Reading an antibody interface with a TusA family sulfurtransferase

A loop histidine stands out on the target, a bacterial TusA family sulfurtransferase: the starting antibody Fv meets it with both side chains and backbone. Every structure and binding effect here is computed, not measured.

Target: MADYFLDITDKMCPMTFVKTKLLLERMAHGETAEVRLRAGEPLENVPRSLREMGQEIIGTQQENEGIWRLIVRKITI

Starting Fv: VH: EVQLVQSGAEVKKPGESLKISCKGSGYTFTDYFIGWVRQMPGKGLEWMGIIAIKYSRTRYSPSFQGQVTISADKSITTAYLQWSSLKASDTAMYYCARVHSRRSLELGYWGQGTLVTVSS VL: DIVMTQTPLSSPVTLGQPASISCRSSQSLVRSNGNKYLSWLQQRPGQPPRLLIYKVSNRASGVPDRFSGSGAGTDFTLKISRVEAEDVGVYYCMQDFQPPLTFGGGTKVEIK

This is the structural model for those sequences.
Amino acid sequence: MADYFLDITDKMCPMTFVKTKLLLERMAHGETAEVRLRAGEPLENVPRSLREMGQEIIGTQQENEGIWRLIVRKITI
Amino acid sequence: EVQLVQSGAEVKKPGESLKISCKGSGYTFTDYFIGWVRQMPGKGLEWMGIIAIKYSRTRYSPSFQGQVTISADKSITTAYLQWSSLKASDTAMYYCARVHSRRSLELGYWGQGTLVTVSS
Amino acid sequence: DIVMTQTPLSSPVTLGQPASISCRSSQSLVRSNGNKYLSWLQQRPGQPPRLLIYKVSNRASGVPDRFSGSGAGTDFTLKISRVEAEDVGVYYCMQDFQPPLTFGGGTKVEIK
């Protein structure tokens, strides 16, 4: 479904953001990524940082207790 | 029907300012991007830059960064390309093109072009 | 910047015969997920460009099926199976793999 997958459930700030940013740098405009992350600080900070970078958050979905999946579309502009 | 209608031809002198327009219709203007392309007389195509209308964010080709300003007015569904001080080397045809927001950066719909002539 | 090199510069073709235009990029236009980022544009005399082919092989709306695109990696081809009078013009390849978007130098197709 998504063009890319990133699991950062074993990472903490700032590594969650760094890994996500590095993935986005490899993506072309309009491509999507599924980012698997922990509830709490990552779920607050990663989506906020992505929106600040101008990326599109298509959706969020809880996978299980404490784990979320974020769908992001790359906007290169 | 998707249309991009550009402002008319311009004859200018070096040092003058200029703002040309590209009006979109037949679609939701803020859901798309507008790119600008230069074609110098007898030459090929050069990508100048692009604006993401919804966010008013711009990205310029390095060759044009600092040379032009790209902007838009959502209320009248119009994008702009602007020079503060024209040079004779700015003589060219300028096209706007619509970019699909959810696919690659294809230049899918094009305006008719605006001829800019800069001469003493 | 990704350099796009087109050949030939000019392609005189007898009406009803095929034409083939090549485009080479200075780096791969294929992402790791298999998506490919090469388009073809047609510019008829005195007209703005129009999109013919996107993502290597997909015809844009209203483009006749005599136009086809192929290729992978760094080598791409536009073919016109039977050239018609209205096909006269300049054809450009364009990469949308990454900004800045860059174009090939163009190939003029004309009837000989």
């Amino acid at each position: 479904m998504a063009d890319y997958f990133l699991d950062i459930t074993d990472k903490m700030c700032p590594m969650t953001f760094v890994k996500t940013k590095l993935l986005l740098e490899r993506m072309a405009h309009g491509e999507t990524a599924e980012v698997r992350l922990r509830a709490g600080e990552p779920l607050e900070n990663v989506p906020r940082s992505l929106r600040e970078m101008g990326q599109e958050i298509i959706g969020t979905q809880q996978e299980n207790e404490g784990i979320w999946r974020l769908i992001v579309r790359k906007i290169t502009i | 029907e998707v249309q991009l209608v550009q402002s008319g031809a311009e004859v200018k002198k070096p040092g003058e300012s200029l703002k040309i327009s590209c009006k979109g219709s037949g679609y939701t203007f803020t859901d798309y991007f507008i790119g600008w392309v230069r074609q110098m007389p007898g030459k090929g195509l050069e990508w100048m830059g692009i604006i993401a209308i919804k966010y008013s964010r711009t990205r310029y080709s390095p060759s044009f960064q600092g040379q032009v300003t790209i902007s838009a007015d959502k209320s009248i569904t119009t994008a702009y390309l602007q020079w503060s001080s024209l040079k004779a080397s700015d003589t060219a045809m300028y096209y706007c093109a619509r970019v699909h927001s959810r696919r690659s950066l294809e230049l899918g719909y094009w305006g008719q072009g605006t001829l800019v002539t800069v001469s003493s | 910047d990704i350099v796009m090199t087109q050949t030939p510069l000019s392609s005189p073709v007898t009406l009803g015969q095929p034409a083939s235009i090549s485009c080479r990029s200075s780096q791969s236009l294929v992402r790791s997920n298999g998506n490919k980022y090469l388009s073809w544009l047609q510019q008829r005399p005195g007209q703005p460009p129009r999109l013919l082919i996107y993502k290597v092989s997909n015809r844009a709306s209203g483009v006749p099926d005599r136009f086809s695109g192929s290729g992978a990696g760094t080598d791409f081809t536009l073919k016109i199976s039977r050239v018609e009078a209205e096909d006269v013009g300049v054809y450009y390849c364009m990469q949308d793999f990454q900004p800045p978007l860059t174009f090939g130098g163009g190939t003029k197709v004309e009837i000989k």

Numbering is sequential along each chain. Antibody residues carry VH or VL, and unprefixed residues are the target's. Each mutant is compared with the parent sequence, the best so far, which only an improvement replaces.

VH R57 hydrogen-bonds to the G54 and I77 backbone, while VL R31 bonds to the R26 backbone and lies against R26 and A28. VH R57L + VL R31H would impair recognition. True?

True, predicted recognition is impaired, and no reliable pose emerges. Leucine's inability to make arginine's hydrogen bonds may contribute.

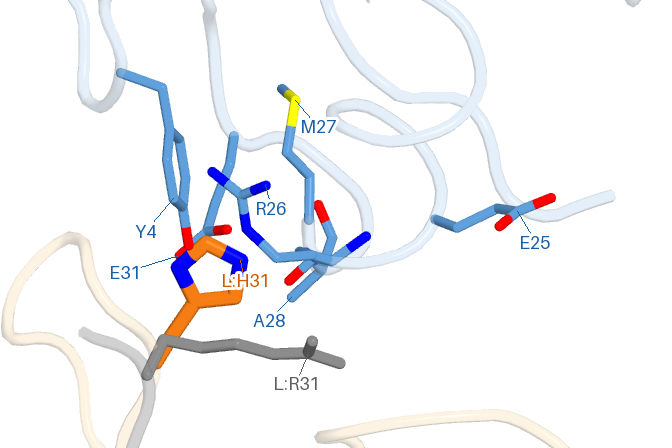
VL R31H near R26 and A28, with the old side chain gray, the new orange and target residues blue. Each close-up shows one of several predicted models, with close polar atoms joined by dashes; a bond that most other predictions lack is treated as absent in the text.

VH R102 presses against the like-charged R73, and VL R31 holds the R26 backbone. Does VH R102K + VL R31H improve, impair or maintain binding?

It is predicted to improve binding and becomes the parent sequence. VH K102 only brushes H29 and G30, while VL H31 bonds to the R26 and A28 backbone. VH K54 and VH Y55 engage E56, though backbone bonds to H29 disappear. Eased repulsion and histidine's fit may both help.

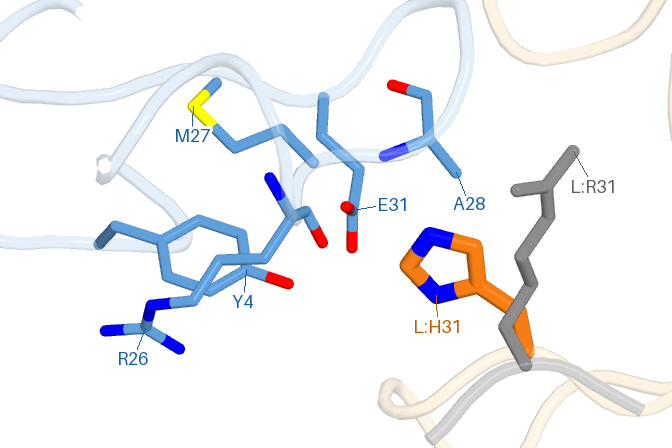
VL R31H beside R26, M27 and A28.

VH L105 rests on H29, and VL N33 hydrogen-bonds to E31. Does VH L105Q + VL N33F compromise binding?

Yes, predicted binding is badly compromised, with no dependable pose. Phenylalanine cannot donate a hydrogen bond to E31, and glutamine may cover H29 poorly.

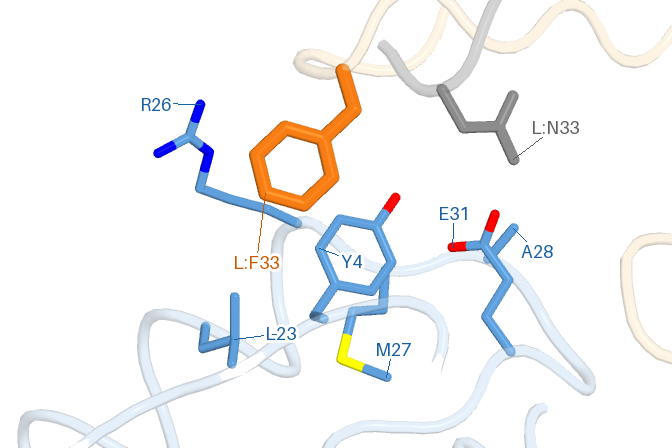
VL N33F near Y4 and E31.

VH Y55 hydrogen-bonds to E56, and VH R57 to the G54 and I77 backbone. Is VH Y55L + VH R57Y a gain, a loss or neutral?

A predicted loss. VH L55 lies against E56 and I75, and VH Y57 against I77. This packing apparently fails to repay the lost hydrogen bonds.

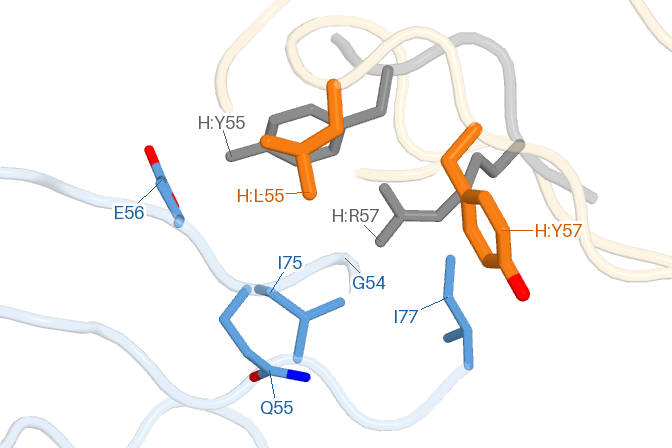
VH Y55L + VH R57Y near E56, I75 and I77.

VH F33 contacts H29, I75 and I77, and VL H31 bonds to the R26 and A28 backbone. VH F33L + VL H31F would impair recognition. True?

True, modelled recognition falls sharply and the pose is uncertain. Leucine offers less surface and phenylalanine lacks histidine's polar nitrogens, so either could be responsible.

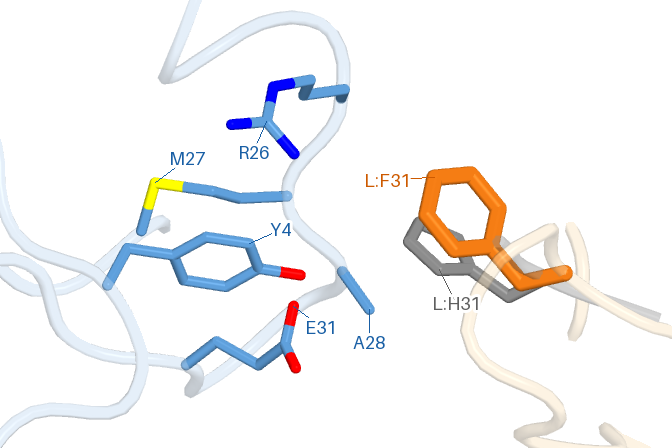
VL H31F near R26 and A28.

VH Y55 bonds to E56, and VH L105 touches H29. Does VH Y55L + VH L105R improve, impair or maintain binding?

It likely maintains predicted binding, so the parent sequence stays. VH L55 meets E56 and I75. VH R105 keeps the H29 contact and bonds to the T76 backbone, perhaps offsetting bonds lost by VH R57 and VH R59.

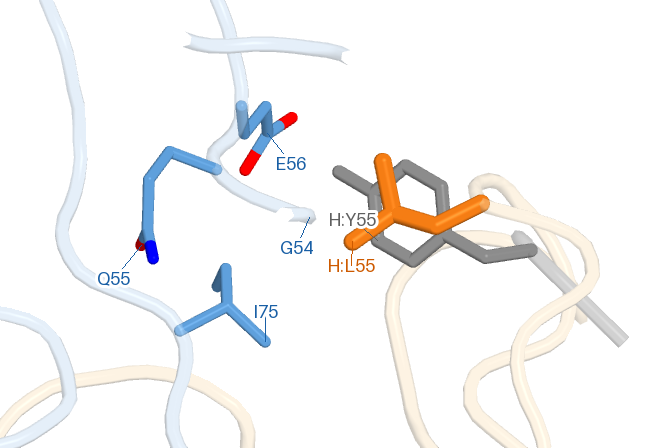
VH Y55L beside E56 and I75.

VH R57 bonds to the G54 and I77 backbone, whereas VH K102 grazes H29 and G30. Does VH R57T + VH K102S compromise binding?

Yes, computed binding is compromised. VH S102 grazes the same pair, and VH T57 scarcely reaches I77. Threonine is probably too short to replace arginine, though its effect is not isolated.

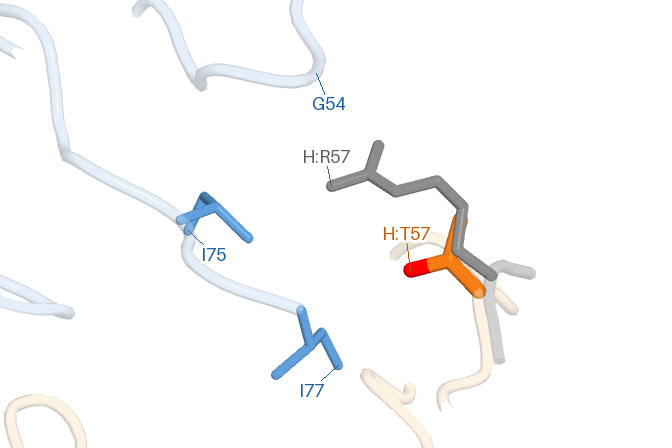
VH R57T near G54 and I77.

VH K54 forms a salt bridge with E56, to which VH Y55 hydrogen-bonds. Is VH K54R + VH Y55W a gain, a loss or neutral?

Neutral in the prediction, so neither is kept. VH R54 preserves the bridge, and VH W55 covers E56 and I75, plausibly compensating for the missing hydroxyl.

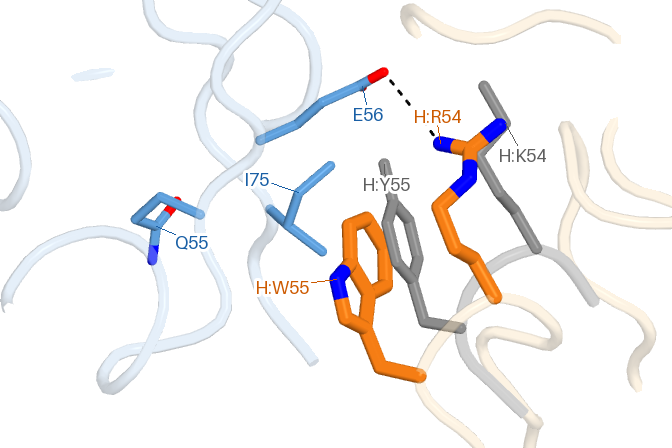
VH K54R + VH Y55W near E56 and I75.

VH K102 skims H29 and G30, and VH R103 forms a salt bridge with D3. VH K102N + VH R103S would impair recognition. True?

True, predicted recognition is severely impaired, with no trustworthy pose. Removing both positive charges, including the partner of D3, may explain it.

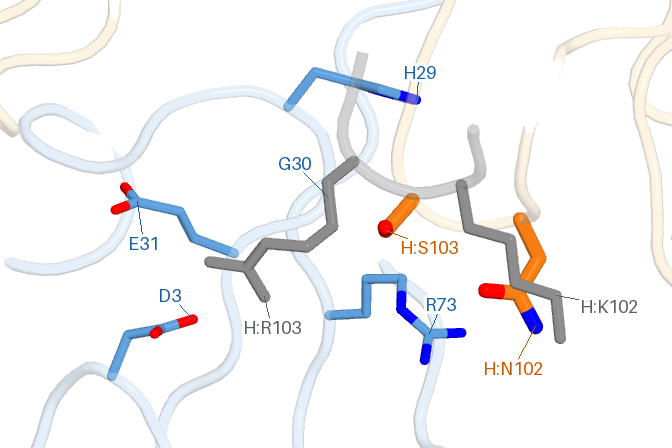
VH K102N + VH R103S near D3, H29 and G30.

VH Y55 bonds to E56, while VL V56 has no steady target contact. Does VH Y55L + VL V56A improve, impair or maintain binding?

Binding is expected to improve, and both substitutions carry forward. VH L55 nestles against E56 and I75, and VL A56 still makes no lasting contact. The tyrosine's bond seems dispensable, but the contacts do not explain the gain.

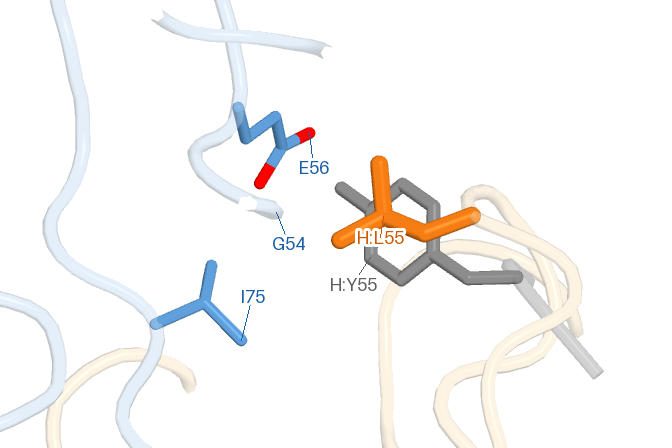
VH Y55L near G54, E56 and I75.

VH R103 pairs with D3, and VH S104 lightly touches H29. Does VH R103Y + VH S104D compromise binding?

Yes, modelled binding suffers greatly and the pose is unresolved. Removing a cation and adding an acid probably suits the nearby D3 and E31 poorly.

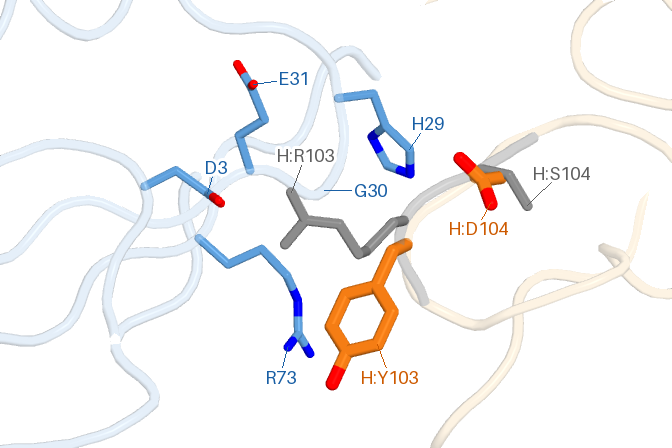
VH R103Y + VH S104D near D3, H29 and E31.

VH F33 spans H29, I75 and I77, and VH I50 also meets I77. Is VH F33Q + VH I50Y a gain, a loss or neutral?

A large predicted loss, without a reliable pose. Glutamine gives up aromatic packing, and tyrosine may crowd I77.

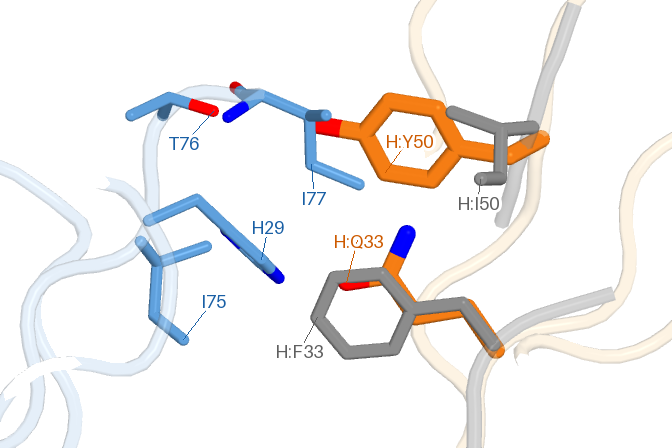
VH F33Q + VH I50Y near H29, I75 and I77.

VL S32 just brushes R26, and VL P99 sits against T76. VL S32I + VL P99Y would impair recognition. True?

Not true; predicted recognition improves, and both join the parent sequence. VL I32 remains marginal, while VL Y99 bonds to the T76 backbone and lies along T76 and I77. VH L55 shifts to G54, and VH R57 now bonds to the E52 and M53 backbone. Tyrosine's ring and hydroxyl plausibly suit the target's tail, though neither substitution is tested alone.

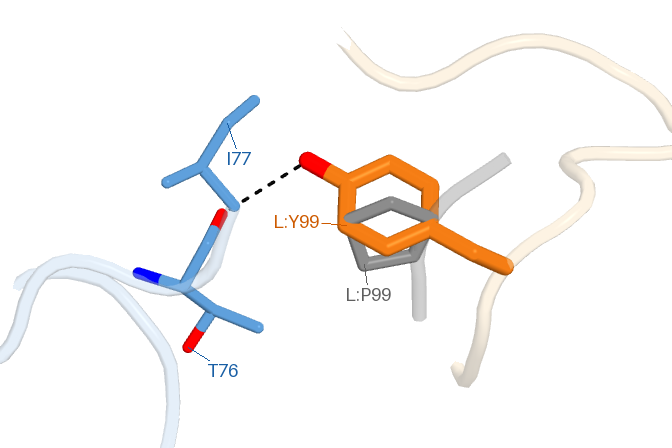
VL P99Y beside T76 and I77.

VH K54 pairs with E56, and VH R57 holds the E52 and M53 backbone. Does VH K54Q + VH R57F improve, impair or maintain binding?

It is predicted to impair binding greatly, leaving no convincing pose. Losing the salt bridge and backbone bonds together is the likely cause.

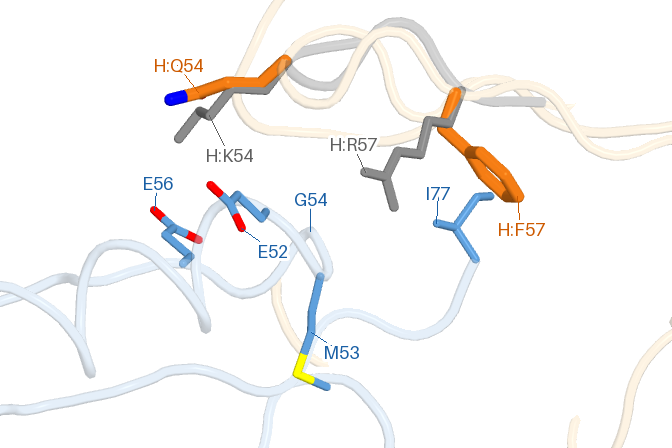
VH K54Q + VH R57F near E52, M53 and E56.

VH K102 sits near the like-charged R73, and VH R103 bridges to D3 and touches G30. Does VH K102N + VH R103K compromise binding?

Yes, computed binding drops steeply. Yet VH K103 keeps both contacts, and VH N102 grazes G30 and R73. Contacts shift elsewhere, with VH R57 losing E52 and gaining G54, but they do not clearly explain so large a drop.

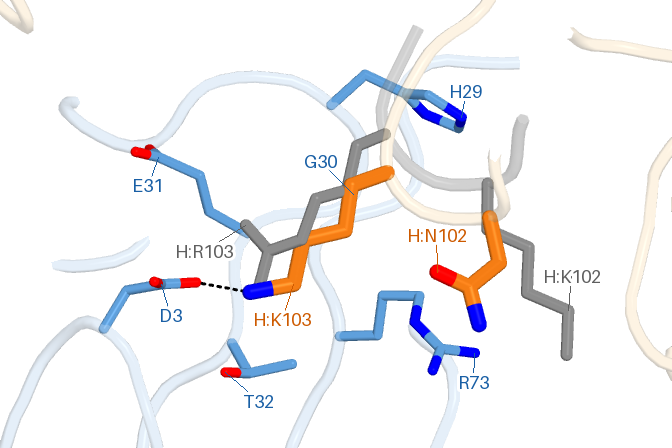
VH K102N + VH R103K near D3, G30 and R73.

VH L105 contacts H29, and VL Y99 grips T76 and I77. Is VH L105T + VL Y99I a gain, a loss or neutral?

A large modelled loss. VH T105 still meets H29, but VL I99 hardly reaches I77, and VH R57 trades E52 and M53 for the I77 backbone. Losing tyrosine's hold on the tail probably contributes.

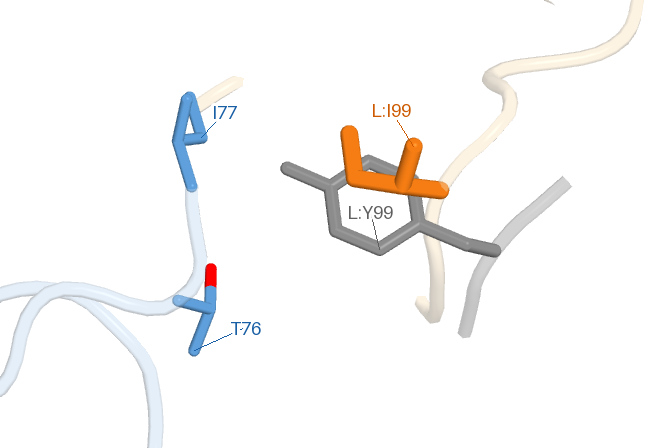
VL Y99I beside T76 and I77.

The best design carries VH Y55L + VH R102K + VL R31H + VL S32I + VL V56A + VL P99Y. It is predicted to bind far better than the start, with a confidently modelled interface.

Its sequence: VH: EVQLVQSGAEVKKPGESLKISCKGSGYTFTDYFIGWVRQMPGKGLEWMGIIAIKLSRTRYSPSFQGQVTISADKSITTAYLQWSSLKASDTAMYYCARVHSKRSLELGYWGQGTLVTVSS VL: DIVMTQTPLSSPVTLGQPASISCRSSQSLVHINGNKYLSWLQQRPGQPPRLLIYKASNRASGVPDRFSGSGAGTDFTLKISRVEAEDVGVYYCMQDFQYPLTFGGGTKVEIK

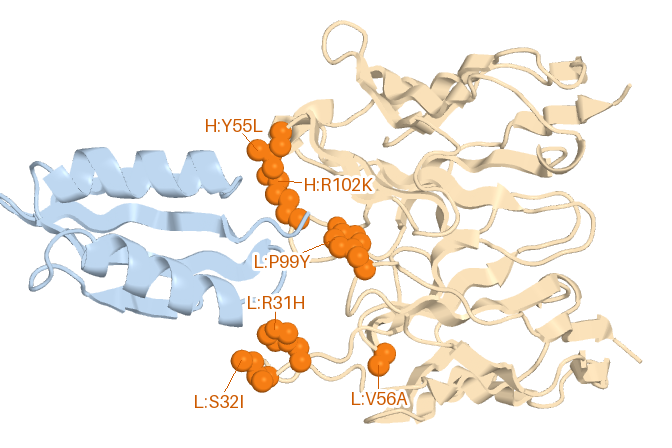
The final complex, with the target pale blue, the antibody pale orange and substituted side chains as orange spheres.

The predictions favor nonpolar cover for H29 and the I75 to I77 tail: an aromatic ring at VH 33, leucine at VH 105 and a hydrogen-bonding tyrosine at VL 99. Around these they favor arginines at VH 57 and VH 59 and histidine at VL 31 to hold target backbone. The acids are best met by lysine or arginine at VH 54 for E56, arginine at VH 103 for D3 and asparagine at VL 33 for E31. VH 55 tolerates leucine or tryptophan. Although paired substitutions blur individual blame, the predictions argue against replacing VH R57, removing positive charge from VH 102 or VH 103, or putting phenylalanine at VL 31 or VL 33.